# Fitting an antibody Fv to an archaeal YjbQ family protein

A lone tryptophan, set on a helix, is the landmark of this site on an archaeal YjbQ family protein. The site also takes in a run of arginines and a stretch of strand surface.

Target sequence: MNYYEEINLSTAGEVDIIDITGMVQSVVDRSGIKNGLALVFVIGSTGAITTIEYEPGLKKDLPAALERLFPKNINYEHEKTWHDGNGHSHIRASFLKPDLCVPIVGGNLILGTWQQIVFVELDVRRRHRRIAVQIVGD

Starting design: VH: EVQLVESGGGLVQPGGSLRLSCAASGFDFSYFNIHWVRQAPGKGLEWVARINTLQGNTRYADSVKGRFTISADTSKNTAYLQMNSLRAEDTAVYYCSRNKPEDDYVLAVWGQGTLVTVSS VL: DIQMTQSPSSLSASVGDRVTITCRASQDIMIDLAWYQQKPGKAPKLLIYSEDYLQSGVPSRFSGSRSGTDFTLTISSLQPEDFATYYCQQTFDYPLTFGQGTKVEIK

Structure prediction before any mutation:
């Protein structure tokens, strides 16, 4: 049995971190699927899906880590073609990844108590983002 | 320089056919959608069709479904609009347009347009 | 289909005037709205995307704003080269749809 739904988000721009756990669980609830897998996938090359403890310290630490690993102020070959100032956004998205697969048991996403599913806006501007949720199971 | 150049417009009788071309240059054609947008004389803009040039998937306005076919030839950097069963209300300037990078629905680059007149 | 209702259909204004054009979507389209300028005999030109982001090369006198499903294009100080027809377009979903246009005439 398959169920598909999209979540629509408005983001505040570069490195907005949005807790989408409740939105994904609501899709699981609407699906009627009790046991299986939920794939959460951002349709876009400058957004990412991961988990984090959604608390103020880590919400600062994640952007800081991305800046150390993939600084904004270095030369990216992407800029030679597109001139959009977001080469770092694409690289960061590739390393954080566009997707997450979460188990469903008893109609619930199987997450730790302090583990939230987050969308991370990595582009330099505000965006409307579409997040695909594909559920497979019983 | 990024350019789109339309051709193939002209006068045609109702029920007739035309094929429009949209020649692209100055960018990697396979990374973009190509759209057709038309404008009847003295009227506003109407979106007609779009193609993803790499994957080939298409979308059409209801007013043209079953009569118009959009296609692309990546080896020629050219998109096409095959227009069949033409009607008087299809009379318009036809523009091709390319989306803005990473914004599939935003039409950032436009050609000069080619006029199609459907009249007996 | 998402319908875009644009007003006014035309207006006359003097150089230096503040001009506003409105566009209403028939449903929530979030920030997914673009504005185009079209001069007689020319193709449309993208001015603004995603509600309020200026396209490269567009003068800062152009701005966009939103209240719910109502979107506004503002020209803060009209210039002689701003004589044109302006169109909004929802960028939310297919089929792509445009407002009917607003013709701006310089007095």
């Amino acid at each position: 049995m398959n169920y598909y739904e999209e979540i629509n988000l408005s983001t505040a721009g570069e490195v907005d971190i949005i807790d989408i756990t409740g939105m994904v669980q609501s899709v699981v609830d609407r699906s009627g699927i009790k046991n299986g897998l939920a794939l959460v996938f951002v349709i876009g090359s400058t957004g990412a899906i991961t988990t984090i403890e959604y608390e103020p310290g880590l919400k600062k630490d994640l952007p800081a880590a991305l800046e150390r690993l993939f600084p904004k102020n270095i030369n990216y070959e992407h800029e030679k073609t597109w001139h959009d100032g977001n080469g770092h956004s694409h690289i960061r998205a590739s390393f954080l990844k566009p997707d997450l697969c979460v188990p469903i048991v008893g109609g619930n996403l199987i997450l730790g108590t302090w583990q939230q599913i987050v969308f991370v806006e990595l582009d330099v501007r505000r965006r409307h983002r579409r997040i695909a949720v594909q559920i497979v199971g019983d | 320089e990024v350019q789109l150049v339309e051709s193939g417009g002209g006068l045609v009788q109702p029920g007739g056919s035309l094929r429009l071309s949209c020649a692209a240059s100055g960018f990697d054609f396979s990374y973009f959608n190509i759209h057709w947008v038309r404008q009847a004389p003295g009227k506003g803009l109407e979106w007609v069709a779009r193609i993803n040039t790499l994957q080939g998937n298409t979308r059409y306005a209801d007013s043209v479904k079953g009569r118009f076919t959009i296609s692309a030839d990546t080896s020629k950097n050219t998109a096409y609009l095959q227009m069949n069963s033409l009607r008087a209300e299809d009379t318009a300037v036809y523009y091709c347009s390319r989306n803005k990078p990473e914004d599939d629905y935003v039409l950032a680059v436009w050609g000069q347009g080619t006029l199609v007149t459907v009249s007996s | 289909d998402i319908q875009m209702t644009q007003s006014p259909s035309s207006l006359s204004a003097s150089v230096g005037d503040r001009v506003t054009i409105t566009c209403r979507a028939s449903q929530d389209i979030m920030i997914d709205l673009a504005w185009y300028q079209q001069k007689p005999g020319k193709a449309p030109k993208l001015l603004i995307y995603s509600e309020d982001y200026l396209q490269s090369g567009v003068p800062s006198r152009f701005s966009g704003s939103r209240s719910g499903t109502d979107f506004t294009l503002t020209i803060s100080s009209l210039q002689p080269e701003d004589f044109a027809t302006y169109y909004c377009q929802q960028t939310f979903d297919y089929p792509l749809t445009f407002g009917q246009g607003t013709k701006v005439e310089i007095k």

Numbering is sequential along each chain. Binder residues are labelled VH or VL, and unlabelled residues belong to the target. Nothing here is measured: the structures are predicted, and each effect comes from comparing the modelled interfaces.

At the start, VH Tyr31, Phe32 and Pro101 gather around the target's Trp82. CDR-L2 and VH Asp103 meet Arg125, Arg126 and Arg127, while CDR-L1 and CDR-L3 cover His128.

## Variant 1

VH Pro101 to Asp, VH Glu102 to Gln and VL Asp32 to His together send computed binding sharply down. In CDR-H3, the proline rests on Trp82 and the glutamate hydrogen-bonds to Asn86 and His90, while the CDR-L1 aspartate bonds to His128. The variant cannot be placed reliably, so its new contacts are unknown, and the starting design remains the running best.

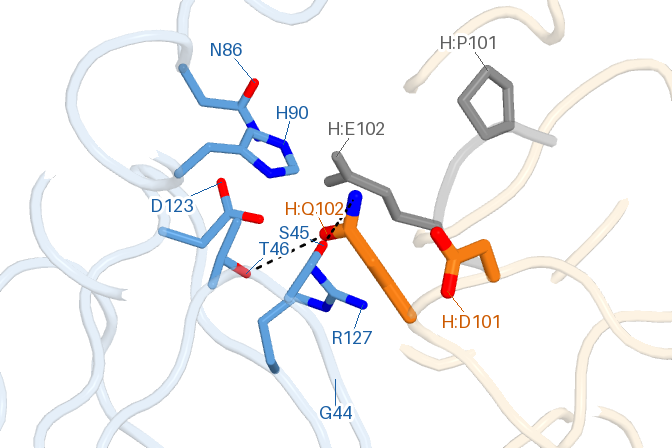
VH Glu102 to Gln and VH Pro101 to Asp near Asn86, His90 and Arg127, with old side chains gray, new ones orange and target residues blue. In every panel, a dashed line is a polar contact in that particular model; only those that persist from model to model count as bonds in the text.

## Variant 2

With VH Pro101 to Tyr, VL Met30 to Leu and VL Phe92 to Trp, predicted affinity increases. The tyrosine keeps Trp82 and also reaches His78. In CDR-L3, the tryptophan adds Asn8 to the existing packing on His128, while the CDR-L1 leucine holds Asn8 and His128 but gives up Leu9 and Ser10. Larger rings plausibly cover more surface, though no single mutation can be credited. All three carry forward in the new running best.

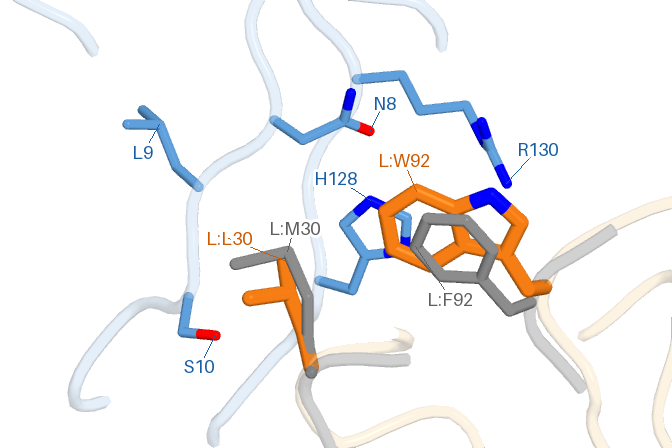
VL Met30 to Leu and VL Phe92 to Trp beside Asn8, His128 and Arg130.

## Variant 3

Changing VH Tyr31 to Thr and VH Asp103 to His is predicted to diminish binding greatly. The small CDR-H1 threonine only grazes Trp82. The histidine lies against Arg127 but lacks the aspartate's salt bridges to Arg125 and Arg127. VL Tyr49 and Ser50 also let go of Arg125, and VL Leu30 leaves Asn8, so lost packing and lost charge pairing may both contribute.

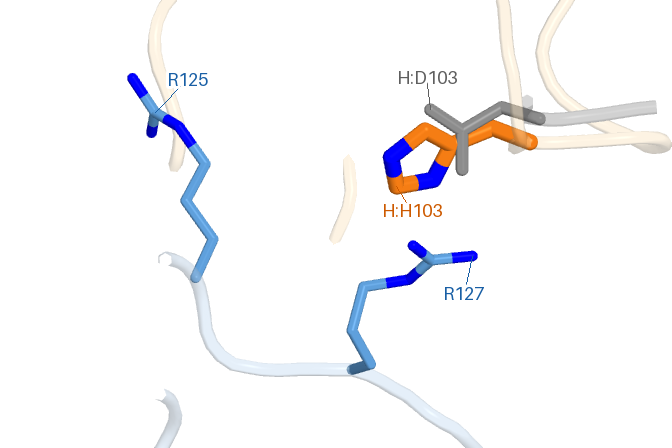
VH Asp103 to His beside Arg125 and Arg127.

## Variant 4

VL Tyr53 to Asp and VL Asp93 to Ala bring a large decrease in predicted affinity. The CDR-L2 tyrosine lies along Arg125 and Arg126 and hydrogen-bonds to the Arg126 backbone, whereas VL Asp93 merely brushes Arg130. No dependable pose emerges, but the ring is the likelier loss, since a short acid offers little surface for packing.

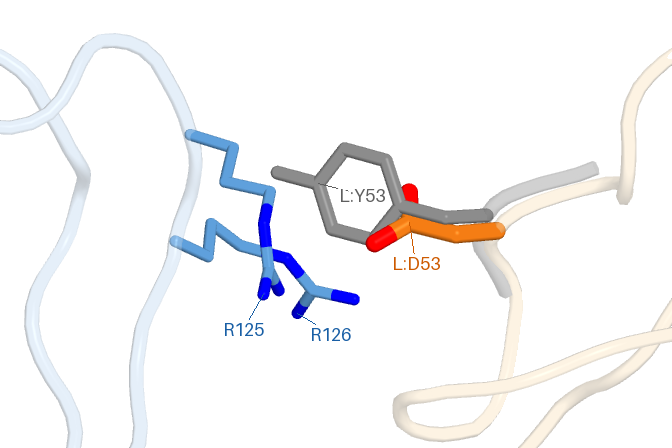
VL Tyr53 to Asp beside Arg125 and Arg126.

## Variant 5

When VH Glu102 goes to Ser, VL Glu51 to Ser and VL Trp92 to Glu, computed binding falls steeply. These mutations remove the side chains that bond to Asn86 and His90, pair with Arg126, and cover Asn8 and His128, respectively. The docking becomes uncertain, and the losses cannot be separated.

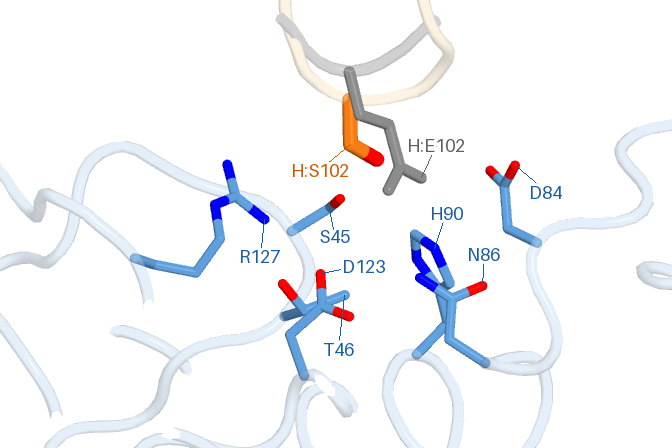
VH Glu102 to Ser among Asp84, Asn86, His90 and Asp123.

## Variant 6

This variant combines VH Glu102 to Val, VH Asp103 to Gly and VL Asp93 to Ala, and predicted affinity decreases heavily. VH Glu102 sits near Asp84 and Asp123, so removing its charge could ease repulsion. Valine cannot make its side-chain hydrogen bonds, however, and glycine cannot bridge to Arg125 and Arg127. Those costs may dominate, although there is no trustworthy pose to check.

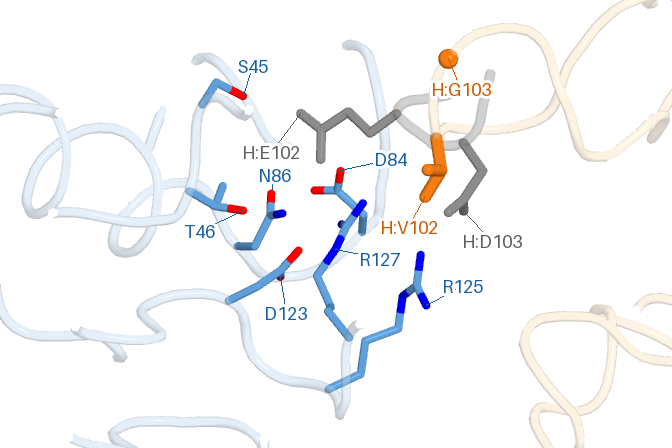
VH Glu102 to Val and VH Asp103 to Gly, laid onto the earlier pose near Asn86, Arg125 and Arg127.

## Variant 7

VH Tyr31 to Ile, VH Tyr101 to Val and VH Glu102 to Gln are predicted to diminish binding severely. Both tyrosines press on Trp82, and branched aliphatic side chains probably match its flat ring less well. Glutamine keeps the glutamate's size but alters its hydrogen bonding. The modelled complex is too uncertain to show what the replacements touch.

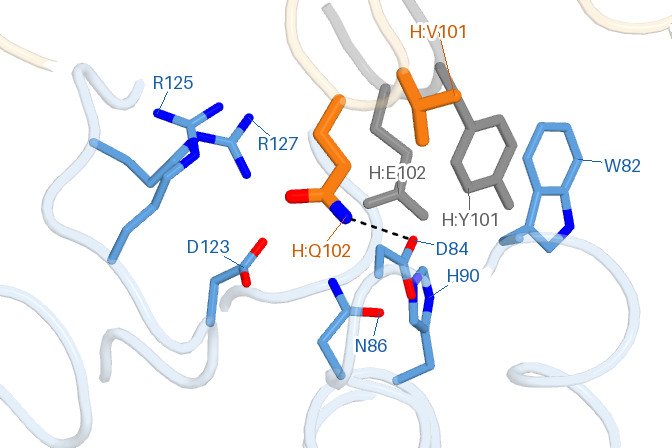
VH Glu102 to Gln and VH Tyr101 to Val near Trp82, Asn86 and His90.

## Variant 8

After VH Tyr101 to Asp, VL Asp32 to Trp and VL Tyr53 to Glu, computed binding goes far down. Acids replace the rings that lie on His78 and Trp82 and on Arg125 and Arg126, and a bulky indole replaces the small partner of His128. Lost packing and crowding are both plausible, but the Fv finds no settled position.

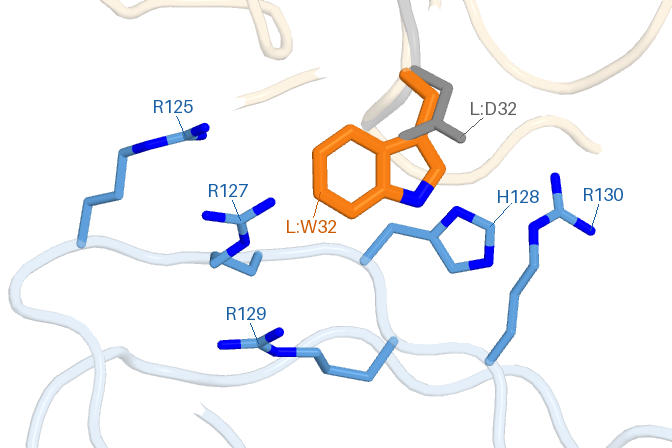
VL Asp32 to Trp, overlaid on the earlier pose near Arg127, His128 and Arg130.

## Variant 9

Taking VH Phe32 to Arg, VL Asp32 to Glu and VL Glu51 to Ala lowers predicted affinity by a wide margin. Trp82 loses an aromatic neighbour, Arg126 loses a salt-bridge partner, and the acid facing His128 grows longer. Without a reliable structure, it is unclear whether that modest lengthening matters.

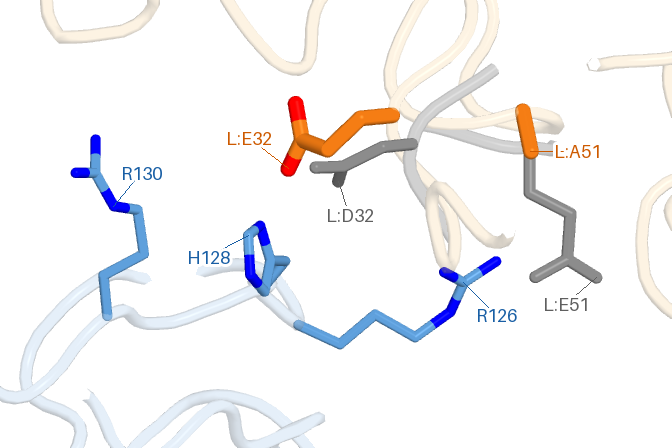
VL Asp32 to Glu and VL Glu51 to Ala with Arg126, His128 and Arg130.

## Variant 10

VL Tyr49 to Asp and VL Asp52 to Glu are predicted to boost binding. At framework position VL 49, packing against Arg125 becomes a salt bridge. In CDR-L2, the longer glutamate keeps the salt bridge to Arg126 and now packs against it too.

There are costs: VH Asp103 loses its salt bridges, VH Glu102 loses its backbone hydrogen bond with Arg127, and the positive VH Lys100 and VL Arg66 come near Arg125 and Arg126, respectively. Better pairing of VL acids with the arginines seems to outweigh these. Both mutations join the running best.

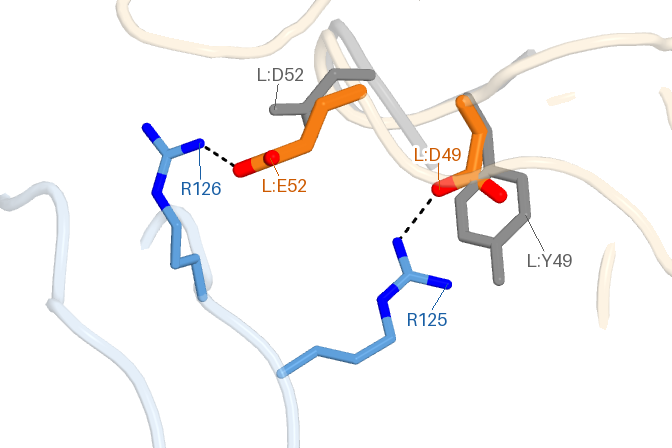
VL Asp52 to Glu and VL Tyr49 to Asp beside Arg125 and Arg126.

## Variant 11

With VL Asp32 to Arg and VL Asp49 to Ser, computed binding drops sharply. The acids that engage His128 and Arg125 are gone, and a positive charge is introduced opposite an arginine-rich surface. Repulsion is a reasonable guess, though the pose is unresolved.

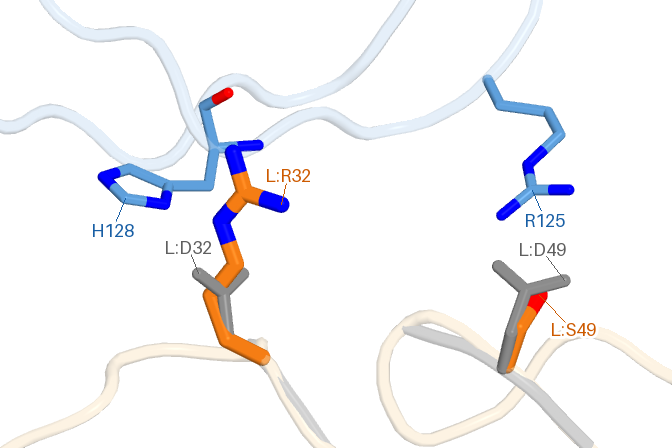
VL Asp32 to Arg and VL Asp49 to Ser, placed on the earlier pose with Arg125 and His128.

## Variant 12

Mutating VH Phe32 to Ile, VH Tyr101 to Ser and VL Asp32 to Asn greatly decreases predicted affinity. The VH mutations strip aromatic rings from around Trp82, and the VL mutation neutralizes the hydrogen-bond partner of His128. Either could be responsible, and no convincing complex is available to decide.

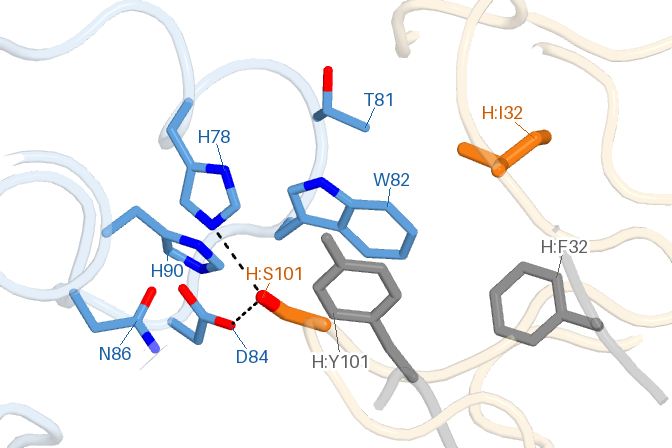
VH Tyr101 to Ser and VH Phe32 to Ile near His78 and Trp82.

## Variant 13

VH Ser30 to Lys and VH Phe32 to Tyr, both in CDR-H1, leave computed binding about level. Neither serine nor lysine makes a lasting target contact. The tyrosine touches Trp82 more lightly than the phenylalanine does, apparently at little cost. The running best stays as it is.

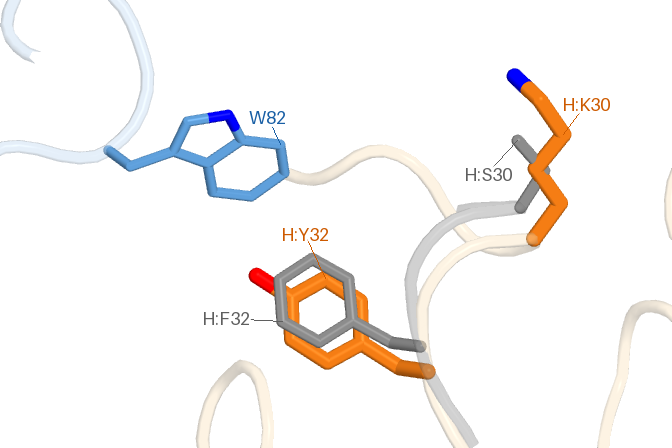
VH Phe32 to Tyr and VH Ser30 to Lys, shown with Trp82.

## Variant 14

Pairing VH Phe32 to Tyr with VH Thr53 to Leu leaves predicted affinity essentially unchanged. Here the tyrosine does pack against Trp82, while the CDR-H2 position has no consistent contact before or after. Either ring seems acceptable at VH 32, and neither mutation is carried forward.

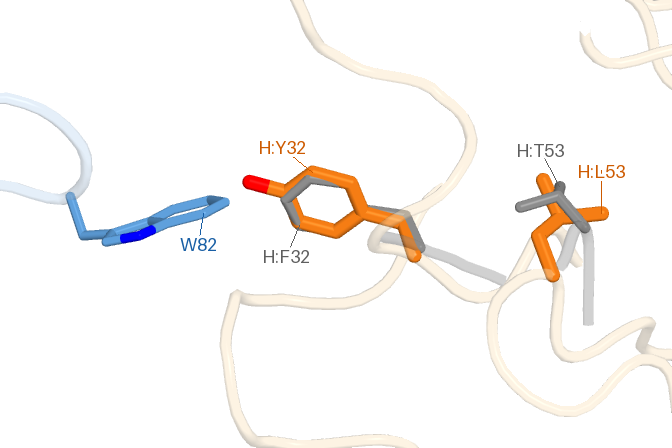
VH Phe32 to Tyr and VH Thr53 to Leu, shown with Trp82.

## Variant 15

VL Leu30 to Met, VL Asp49 to Tyr and VL Trp92 to Phe restore three starting residues, and computed binding goes down. The tyrosine trades the Arg125 salt bridge for packing, the methionine misses Leu9, and the phenylalanine misses Asn8. Backbone hydrogen bonds with Arg127 and Arg130 return, as does the bridge from VH Asp103 to Arg125, but they apparently do not compensate. The three replaced residues therefore seem to help as a group.

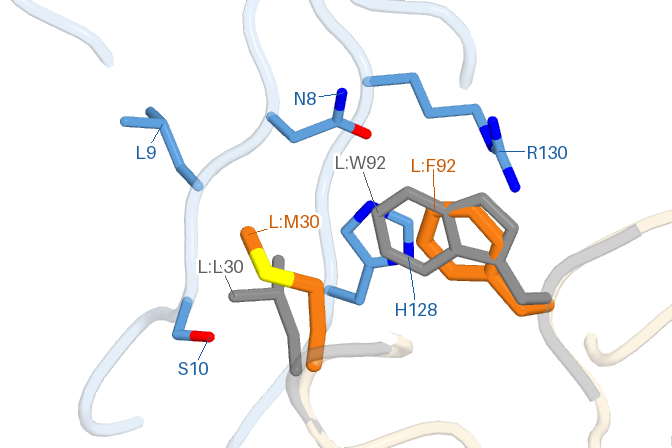
VL Leu30 to Met and VL Trp92 to Phe beside Asn8, Leu9, His128 and Arg130.

## The final design and what the target wants

The overall best is variant 10, carrying VH Pro101 to Tyr and, in VL, Met30 to Leu, Tyr49 to Asp, Asp52 to Glu and Phe92 to Trp. Its predicted affinity is far above that of the start, and its interface is modelled with moderate confidence.

Final design: VH: EVQLVESGGGLVQPGGSLRLSCAASGFDFSYFNIHWVRQAPGKGLEWVARINTLQGNTRYADSVKGRFTISADTSKNTAYLQMNSLRAEDTAVYYCSRNKYEDDYVLAVWGQGTLVTVSS VL: DIQMTQSPSSLSASVGDRVTITCRASQDILIDLAWYQQKPGKAPKLLIDSEEYLQSGVPSRFSGSRSGTDFTLTISSLQPEDFATYYCQQTWDYPLTFGQGTKVEIK

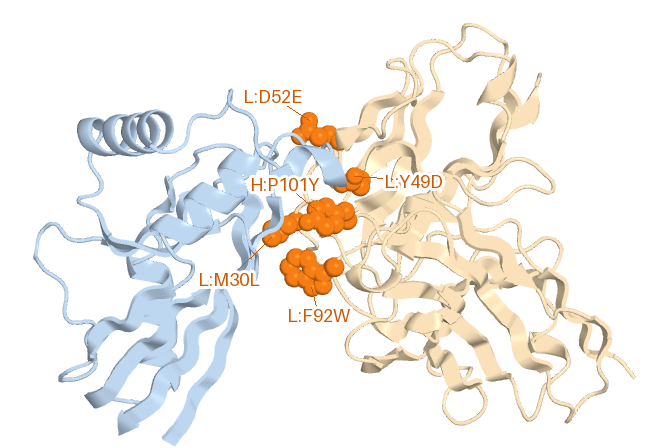
The final complex, with the target pale blue, the binder pale orange and side chains that differ from the start as orange spheres.

The predictions favor aromatic rings at VH 31, 32 and 101 around Trp82, with VH Tyr101 extending to His78. Against Arg125 and Arg126, they favor acids at VL 49, 51 and 52, alongside a tyrosine at VL 53 for packing and a hydrogen bond to the backbone. Over Asn8 and His128, the preferred combination is VL Leu30 and Trp92.

VL Asp32 and VH Glu102, the hydrogen-bond partners of His128 and His90, look worth keeping. Every variant that replaces either has much lower computed binding, although each carries other mutations too. With the same caveat, the predictions argue against removing rings around Trp82, swapping VL Tyr53 for an acid, or putting a bulky or positive side chain at VL 32.